The target was a bacterial DUF503 domain-containing protein.

Target sequence: MPVVGLLSLELYLPNASSLKEKRMVLRSVKDRLRKFNIAIAETDHHNLWQRARLDVVAISTDTKTVDQALAAAENEIERVYPGLVCNSRVEFLT

Starting minibinder sequence: MSELEKVANKLASVQRKLNEEEGSSKEYVKELRKQFQYYAKEIGKVLANGTPEDFDKLLKIVRA

A model of the two together, with the target as the first chain:
């Protein structure tokens, strides 16, 4: 039975002073996460320079694999941009 | 095209719209976010009735 997990991330960019800076950070995050079996989309705060919401979806054959993929994605973001994620929530859509 | 491909393409389309830097309204973005989550859930339903080969096809679409 396939498992679909959703990781919702609230990002805070206190040092962003332009939309360009925010886009660069978000592009870097998305590029780094391409190596994982996930889908990612910016789902809120498009008009704010210092905030973003990212939804990350992982789909796999079992819950452990989904949980590991979502955790790996969040861990990679924290490794590269410590403190960028100000809130995260995991839920399973299946 | 297959049901999986149809739903995966819908997810990818919503994903692309959400990631675009266009001046979309807050209400439109909320609707796209609901659709993103909805189609992700629908992929799970389609896969429940699918084959192992369907799962491999999905990974290529989601990962791209």
């Amino acid at each position: 039975m396939p498992v679909v997990g959703l990781l919702s991330l609230e990002l805070y960019l206190p040092n962003a002073s332009s939309l360009k800076e925010k886009r660069m950070v978000l592009r870097s995050v998305k590029d780094r996460l391409r190596k994982f079996n996930i889908a990612i989309a910016e789902t809120d705060h498009h008009n704010l320079w210092q905030r973003a919401r990212l939804d990350v979806v992982a789909i796999s054959t079992d819950t452990k694999t989904v949980d590991q993929a979502l955790a790996a994605a969040e861990n990679e973001i924290e490794r590269v941009y410590p403190g960028l994620v100000c809130n995260s929530r995991v839920e399973f859509l299946t | 095209m297959s049901e999986l491909e149809k739903v995966a393409n819908k997810l990818a389309s919503v994903q692309r719209k959400l990631n675009e830097e266009e001046g979309s309204s807050k209400e439109y973005v909320k609707e796209l976010r609901k659709q993103f989550q909805y189609y992700a859930k629908e992929i799970g339903k389609v896969l429940a009735n699918g084959t192992p080969e369907d799962f491999d096809k999905l990974l290529k679409i989601v990962r791209a």

All structures and binding effects here were predicted by a model, and experiments might show something different.

## Step 1: Arg63 to Asn

Swapping the binder's Arg63 to Asn gave a better predicted binder, which became the incumbent, the design to beat. In helix 3, the arginine had hydrogen-bonded to target Asn37, whereas the asparagine used its backbone to bond to target Arg34. Binder Asn19 also settled against target Lys30. Removing a positive charge near the target's Arg34 and Lys35 may have helped.

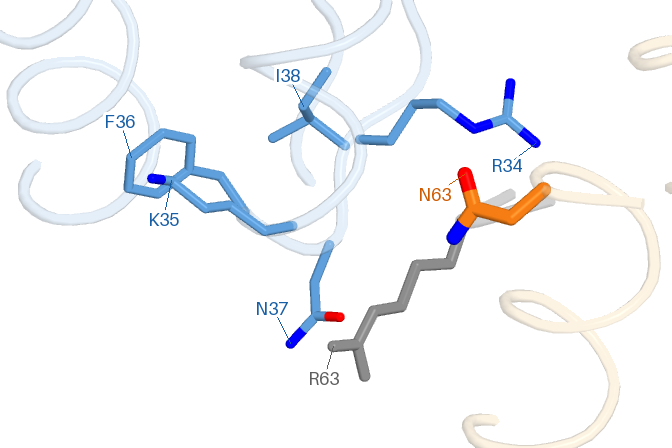
Arg63 to Asn, with the old side chain in gray, the new one in orange and target residues Arg34 through Ile38 in blue. Only one of the repeated predictions is pictured each time, with dashes for its possible hydrogen bonds; the text goes by what most predictions agree on, which may be fewer bonds.

## Step 2: Leu18 to Pro

Leu18 to Pro, in the binder's first helix, was computed to be highly unfavorable and was dropped. The leucine had rested against target Ala41 and Thr43, with a hydrogen bond from its backbone to target His46. The variant could not be placed reliably on the target. Proline lacks the backbone NH that a helix relies on, so it may have distorted the helix as well as removing leucine's contacts.

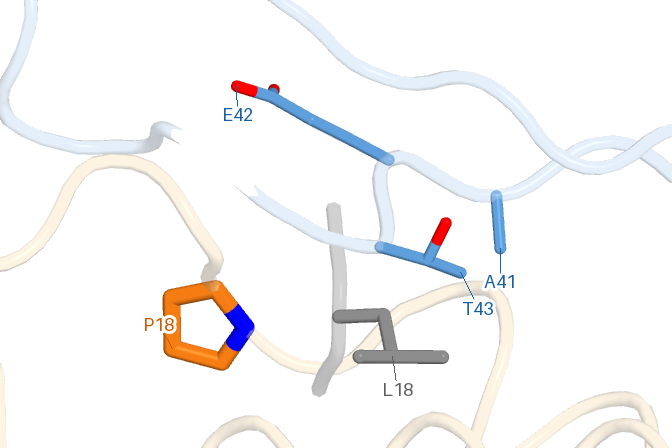
Leu18 to Pro, overlaid on the earlier design's pose beside target Ala41, Glu42 and Thr43.

## Step 3: Leu18 to Phe

Changing Leu18 to Phe made a far poorer predicted binder, so leucine stayed. Again, no trustworthy binding arrangement emerged. Phenylalanine is hydrophobic and compatible with a helix, which suggests that the surface at target Ala41 and Thr43 called for leucine's particular size and shape.

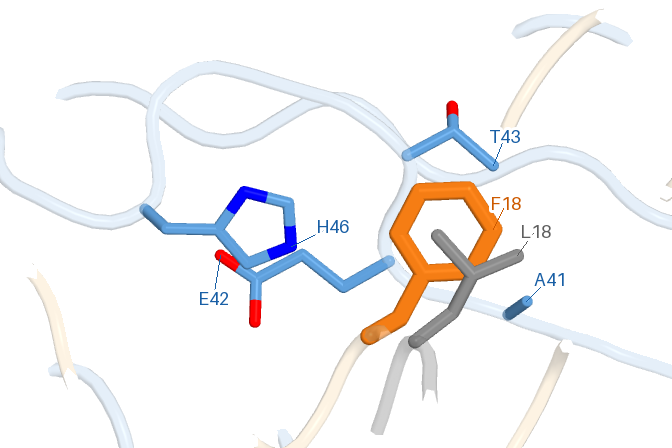
Leu18 to Phe, with target Ala41, Glu42, Thr43 and His46.

## Step 4: Asn19 to Ala

Asn19 to Ala left predicted binding about the same, and the incumbent stood. From helix 1, the asparagine had hydrogen-bonded to target Lys30 and to the backbone of target Ile40 and Glu42. Alanine only grazed Lys30, while binder Lys41 gained contact with target Leu93. The lost bonds may have offered little net benefit, since polar groups must give up bonds to water to form them.

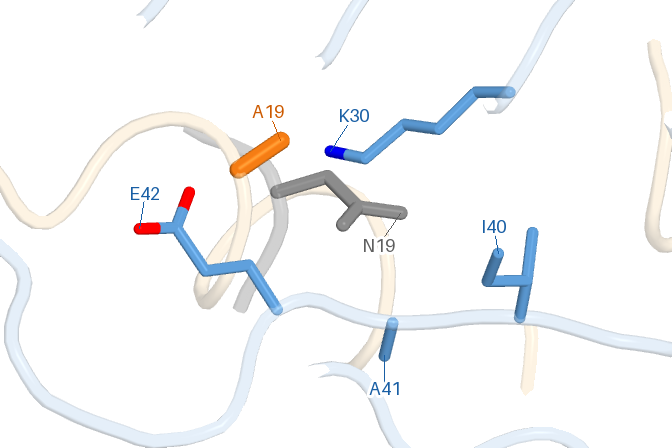
Asn19 to Ala, near target Lys30, Ile40, Ala41 and Glu42.

## Step 5: Ile43 to Met

In the binder's second helix, Ile43 to Met was computed to be roughly neutral and was not kept. Both side chains lay against target Ile59, so one hydrophobic residue apparently stood in for the other. Elsewhere, binder Gln15 and Glu21 picked up contacts with target Ile40 and His46, respectively, and binder Glu22 lost its salt bridge to target Arg23.

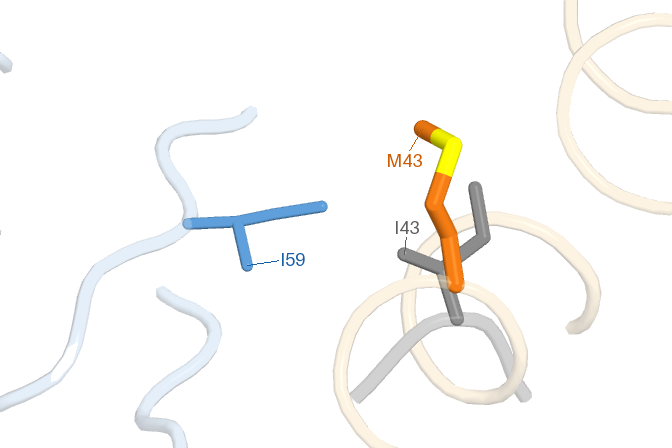
Ile43 to Met, beside target Ile59.

## Step 6: Gln15 to Phe

The swap of Gln15 to Phe was predicted to diminish binding sharply, leaving the incumbent in place. This helix 1 glutamine had hydrogen-bonded to the backbone of target Ile40. A phenyl ring cannot make that bond and needs more room. Either could have mattered, but the modelled complex was too uncertain to show what the ring did.

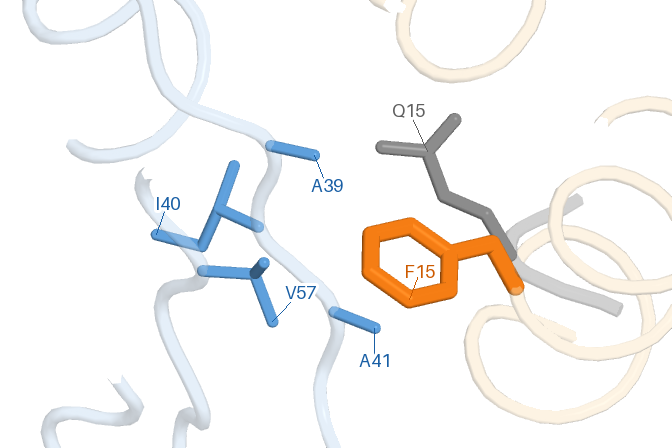
Gln15 to Phe, with target Ala39, Ile40, Ala41 and Val57.

## Step 7: Lys41 to Met

Lys41 to Met, in helix 2, produced a poorer predicted binder and was set aside. Methionine made fuller contact with target Leu93, which the lysine had only brushed. Binder Gln37 also reached Leu93 but lost its hydrogen bond to target Asp55, and binder Leu47 came away from target Pro2. Those losses may have outweighed the added hydrophobic contact.

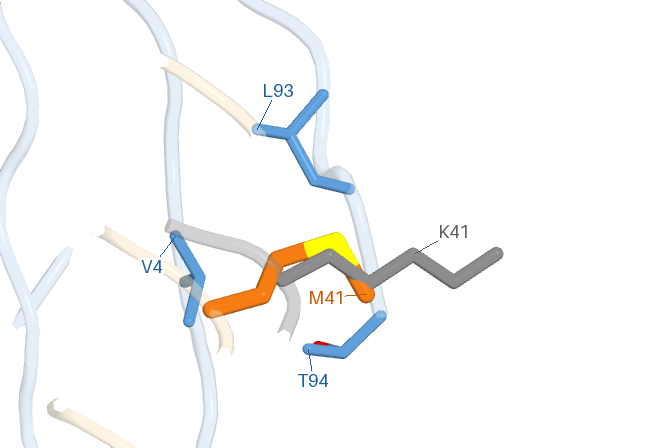
Lys41 to Met, near target Val4, Leu93 and Thr94.

## Step 8: Arg33 to Ile

A far poorer predicted binder came from Arg33 to Ile, and the arginine was retained. From helix 2, it had formed a salt bridge with target Asp44 and a hydrogen bond to the backbone of target Thr43, while lying against Thr43 and the like-charged target Arg53. The variant had no dependable docked position. Short, nonpolar isoleucine can supply neither polar interaction, and that probably cost more than any relief from charge repulsion.

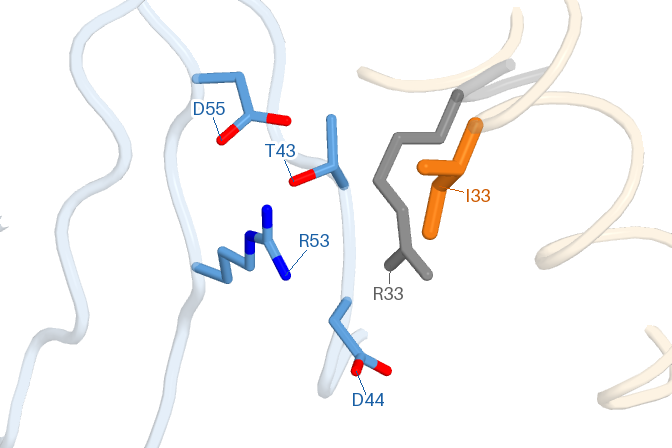
Arg33 to Ile, with target Thr43, Asp44, Arg53 and Asp55.

## Step 9: Asn19 to Leu

Asn19 to Leu was computed to be unfavorable and went no further. The binder lost this residue's hydrogen bonds to target Lys30, Ile40 and Glu42, keeping only a glancing contact with Lys30. Alanine had given up the same bonds without penalty, so the likelier problem was a larger nonpolar group beside a charged side chain and polar backbone.

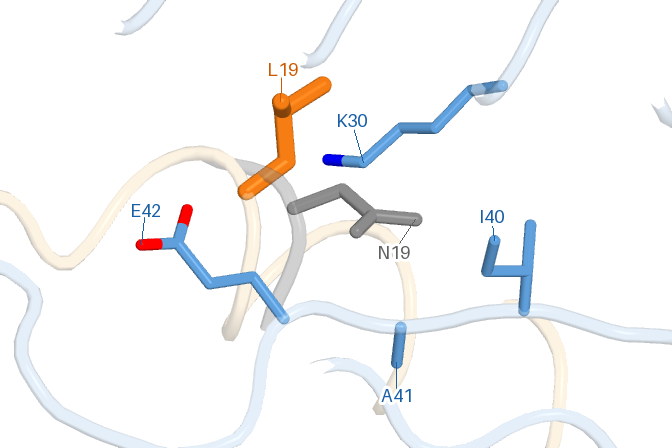
Asn19 to Leu, beside target Lys30 and Ile40 through Glu42.

## Step 10: Gly44 to Leu

Changing Gly44 to Leu in helix 2 was predicted to diminish binding, so glycine remained. It had scarcely reached target Pro2 and Val4, whereas leucine pressed against both and against Val3. Binder Gln15, Lys41 and Leu58 also gained contacts, though binder Ala48 lost touch with Pro2. The contacts did not readily explain the result; perhaps the extra bulk disturbed how the helix sat.

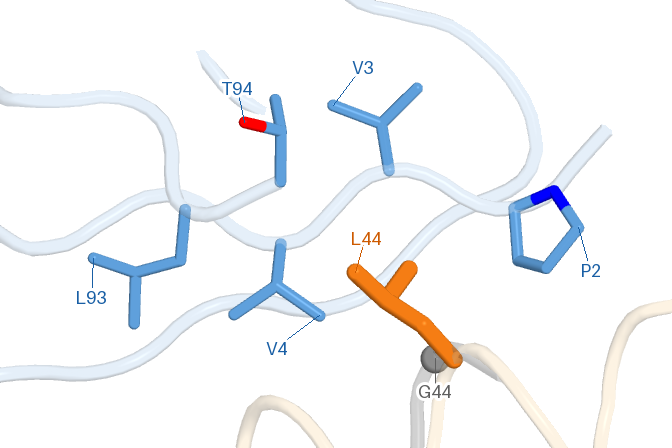
Gly44 to Leu, with target Pro2, Val3, Val4, Leu93 and Thr94.

## Step 11: Leu59 to Ile

Predicted binding was essentially unchanged by Leu59 to Ile, and the incumbent held. The helix 3 leucine had leaned on target Asn37, which isoleucine only skimmed. That contact between a nonpolar side chain and a polar loop residue seemed to contribute little.

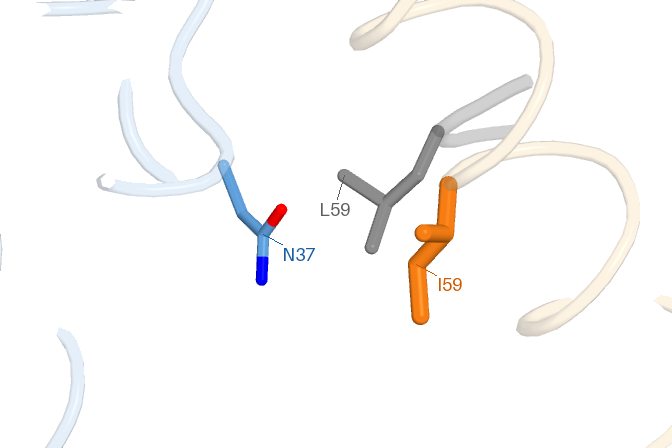
Leu59 to Ile, next to target Asn37.

## Step 12: Asn19 to Tyr

With Asn19 to Tyr, the design was a poorer predicted binder and was discarded. Tyrosine made only faint contact with target Lys30 and replaced none of asparagine's hydrogen bonds. New contacts from binder Glu21 to target His46 and binder Lys41 to target Leu93 did not compensate. Together with alanine and leucine, this suggested a site that tolerated a small side chain but suited bulky ones poorly.

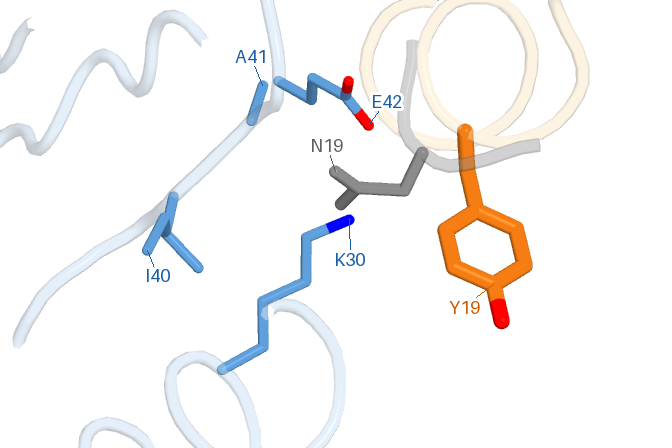
Asn19 to Tyr, with target Lys30, Ile40, Ala41 and Glu42.

## Step 13: Asn63 to Trp

Asn63 to Trp was computed to be about neutral, so asparagine carried on. In place of the backbone bond to target Arg34, tryptophan spread across target Asn37, Ile38 and Ala39 and hydrogen-bonded to the Ile38 backbone. Binder Gln15, Lys41 and Leu58 gained contacts too. Why this brought no gain was unclear, though the similar showing of two uncharged residues fitted the idea that losing arginine had been the useful change.

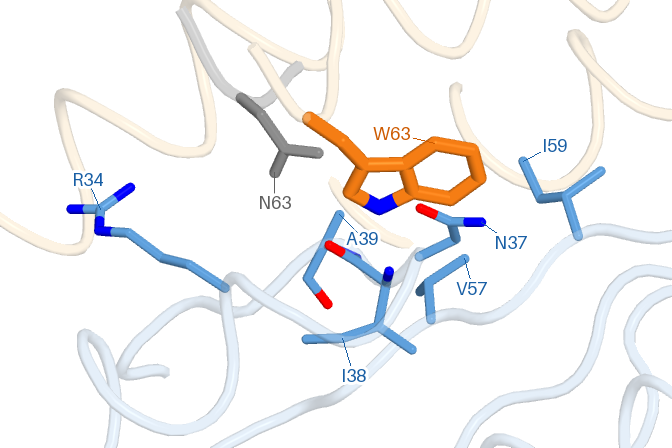
Asn63 to Trp, near target Arg34, Asn37, Ile38 and Ala39.

## Step 14: Ala48 to Ile

Ala48 to Ile made neither a better nor a poorer predicted binder and was not adopted. The helix 2 alanine already touched target Pro2. Isoleucine added target Met1, while binder Gln15 gained contact with target Ile40. Chain ends are often mobile, which may be why reaching the target's first residue earned so little.

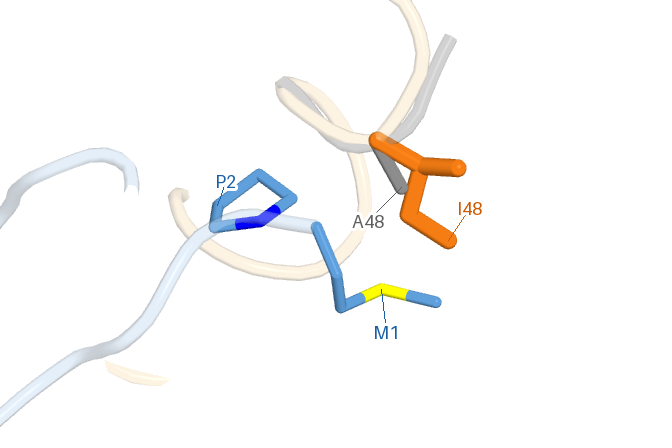
Ala48 to Ile, beside target Met1 and Pro2.

## Step 15: Phe55 to Leu

In helix 3, Phe55 to Leu had little effect on predicted binding, and phenylalanine stayed. The ring had covered target Ile59 and Ser60, while leucine reached only Ile59. Binder Leu58 also met that isoleucine and binder Lys41 met target Leu93, but binder Ala48 left target Pro2. Keeping the target's Ile59 covered may have mattered more than having a ring to do it.

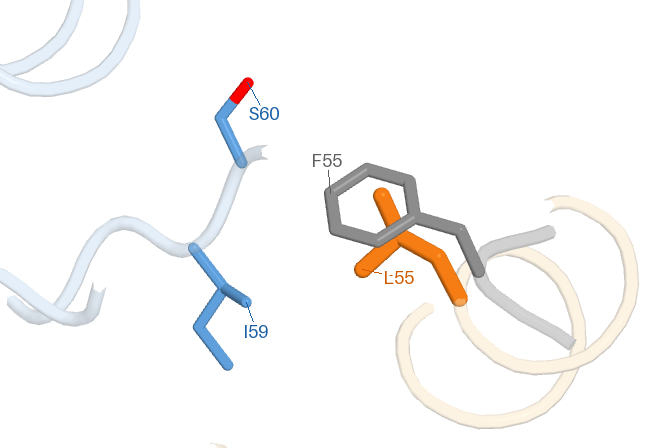
Phe55 to Leu, with target Ile59 and Ser60.

## Step 16: Glu22 to Met

Glu22 to Met, in a binder loop, was predicted to leave binding much as it was, and the incumbent remained. The glutamate had formed a salt bridge with target Arg23, whereas methionine found no consistent partner. Binder Glu21 gained contact with target His46. The bridge appeared dispensable, as ion pairs on flexible loops often are.

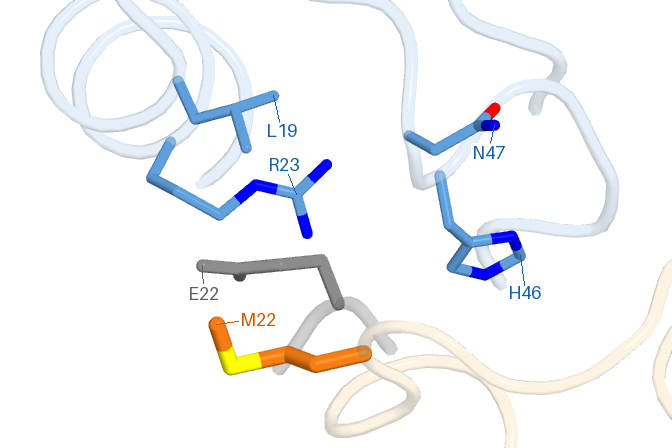
Glu22 to Met, with target Leu19, Arg23, His46 and Asn47.

## Step 17: Gln37 to Arg

Gln37 to Arg was predicted to boost binding, and this design became the incumbent. Both residues reached from helix 2 to target Leu6, but arginine traded the hydrogen bond to target Asp55 for a salt bridge with target Glu91. Its long side chain plausibly suited a site with a hydrophobic residue near an acidic one.

Other contacts shifted as well. Binder Gln15 settled against target Ala39 and Ile40, binder Phe55 moved from target Ile59 and Ser60 to Ile38, and binder Leu59 left target Asn37.

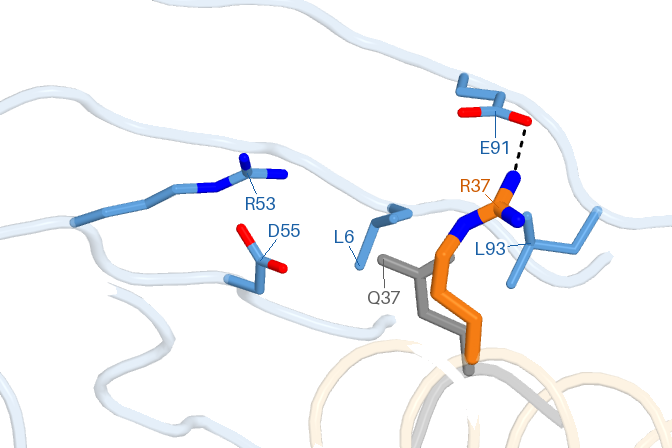
Gln37 to Arg, among target Leu6, Arg53, Asp55, Glu91 and Leu93.

## Step 18: Leu59 to Trp

Leu59 to Trp was computed to be highly favorable and was carried forward. In the incumbent, this helix 3 leucine had touched target Ile38. Tryptophan spanned the target's Asn37, Ile38, Ala39 and Ile59. Binder Phe55 and Leu58 left Ile38, with Phe55 now lying along target Ile59, Ser60 and Thr61. The broad indole ring probably filled a surface between loop and strands that leucine, and earlier isoleucine, had been too small to cover.

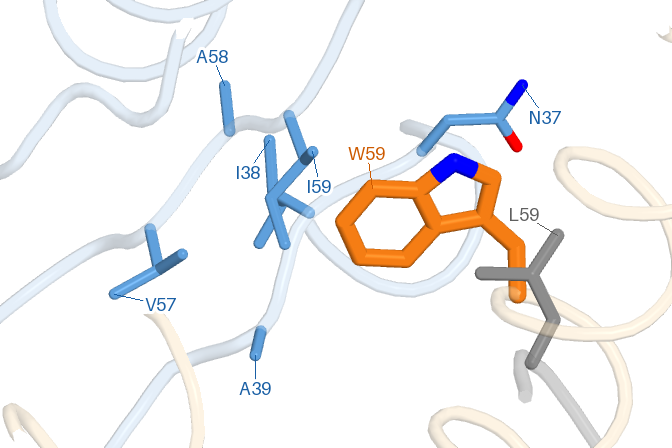
Leu59 to Trp, with target Asn37 through Ala39 and Val57 through Ile59.

## Step 19: Gln15 to Asp

Gln15 to Asp yielded a far poorer predicted binder and was not kept. Glutamine had lain against target Ala39 and Ile40 and bonded to the Ile40 backbone, while aspartate touched only target Ala41. Nearby, binder Leu18 lost Ala41, and binder Asn19 lost its close packing with target Lys30 and its bond to Ile40. Gains at binder Glu21, Trp59 and Asn63 did not make up for it. Like phenylalanine, charged aspartate has no side-chain hydrogen-bond donor, suggesting that glutamine's amide and reach were important.

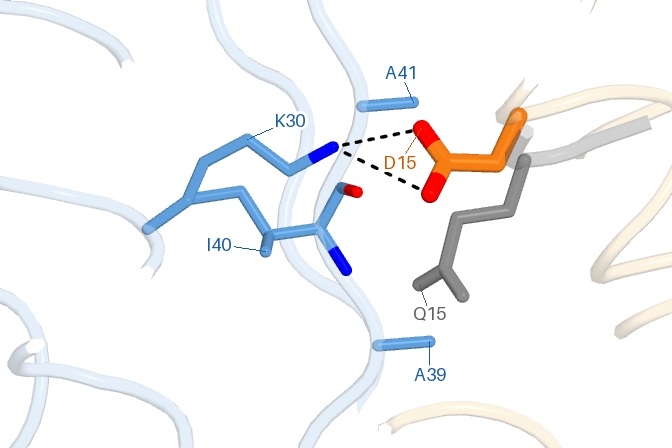
Gln15 to Asp, near target Lys30, Ala39, Ile40 and Ala41.

## The best design and its lessons

The design from step 18 ranked highest. Combining Arg63 to Asn, Gln37 to Arg and Leu59 to Trp, it was a far better predicted binder than the start, with a confidently modelled interface.

Final sequence: MSELEKVANKLASVQRKLNEEEGSSKEYVKELRKQFRYYAKEIGKVLANGTPEDFDKLWKIVNA

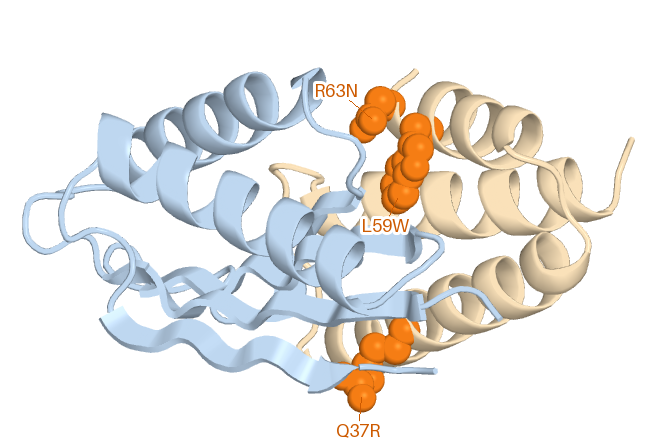
The final complex, with the target in pale blue, the binder in pale orange and the side chains changed from the start as orange spheres.

The predictions favored a binder that met the target's Ala39 to Asp44 stretch with well-matched side chains: Gln15 to bond to the backbone, Leu18 to fit over target Ala41 and Thr43, and Arg33 to pair with target Asp44. They also rewarded a long, positive residue at binder position 37, facing target Glu91, and especially a broad aromatic ring at binder position 59. At binder position 63, uncharged residues fared better than arginine. Binder Phe36, Ala40 and Val62 supplied further nonpolar contact with the target's strands, though they were never varied.

Binder positions 43, 48 and 55 tolerated the other hydrophobic residues tried, and position 22 did not need its salt bridge. On the binder, the predictions argued against proline or phenylalanine at 18, phenylalanine or aspartate at 15, isoleucine at 33 and methionine at 41. They also favored keeping positions 19 and 44 small, with asparagine or alanine at the first and glycine at the second.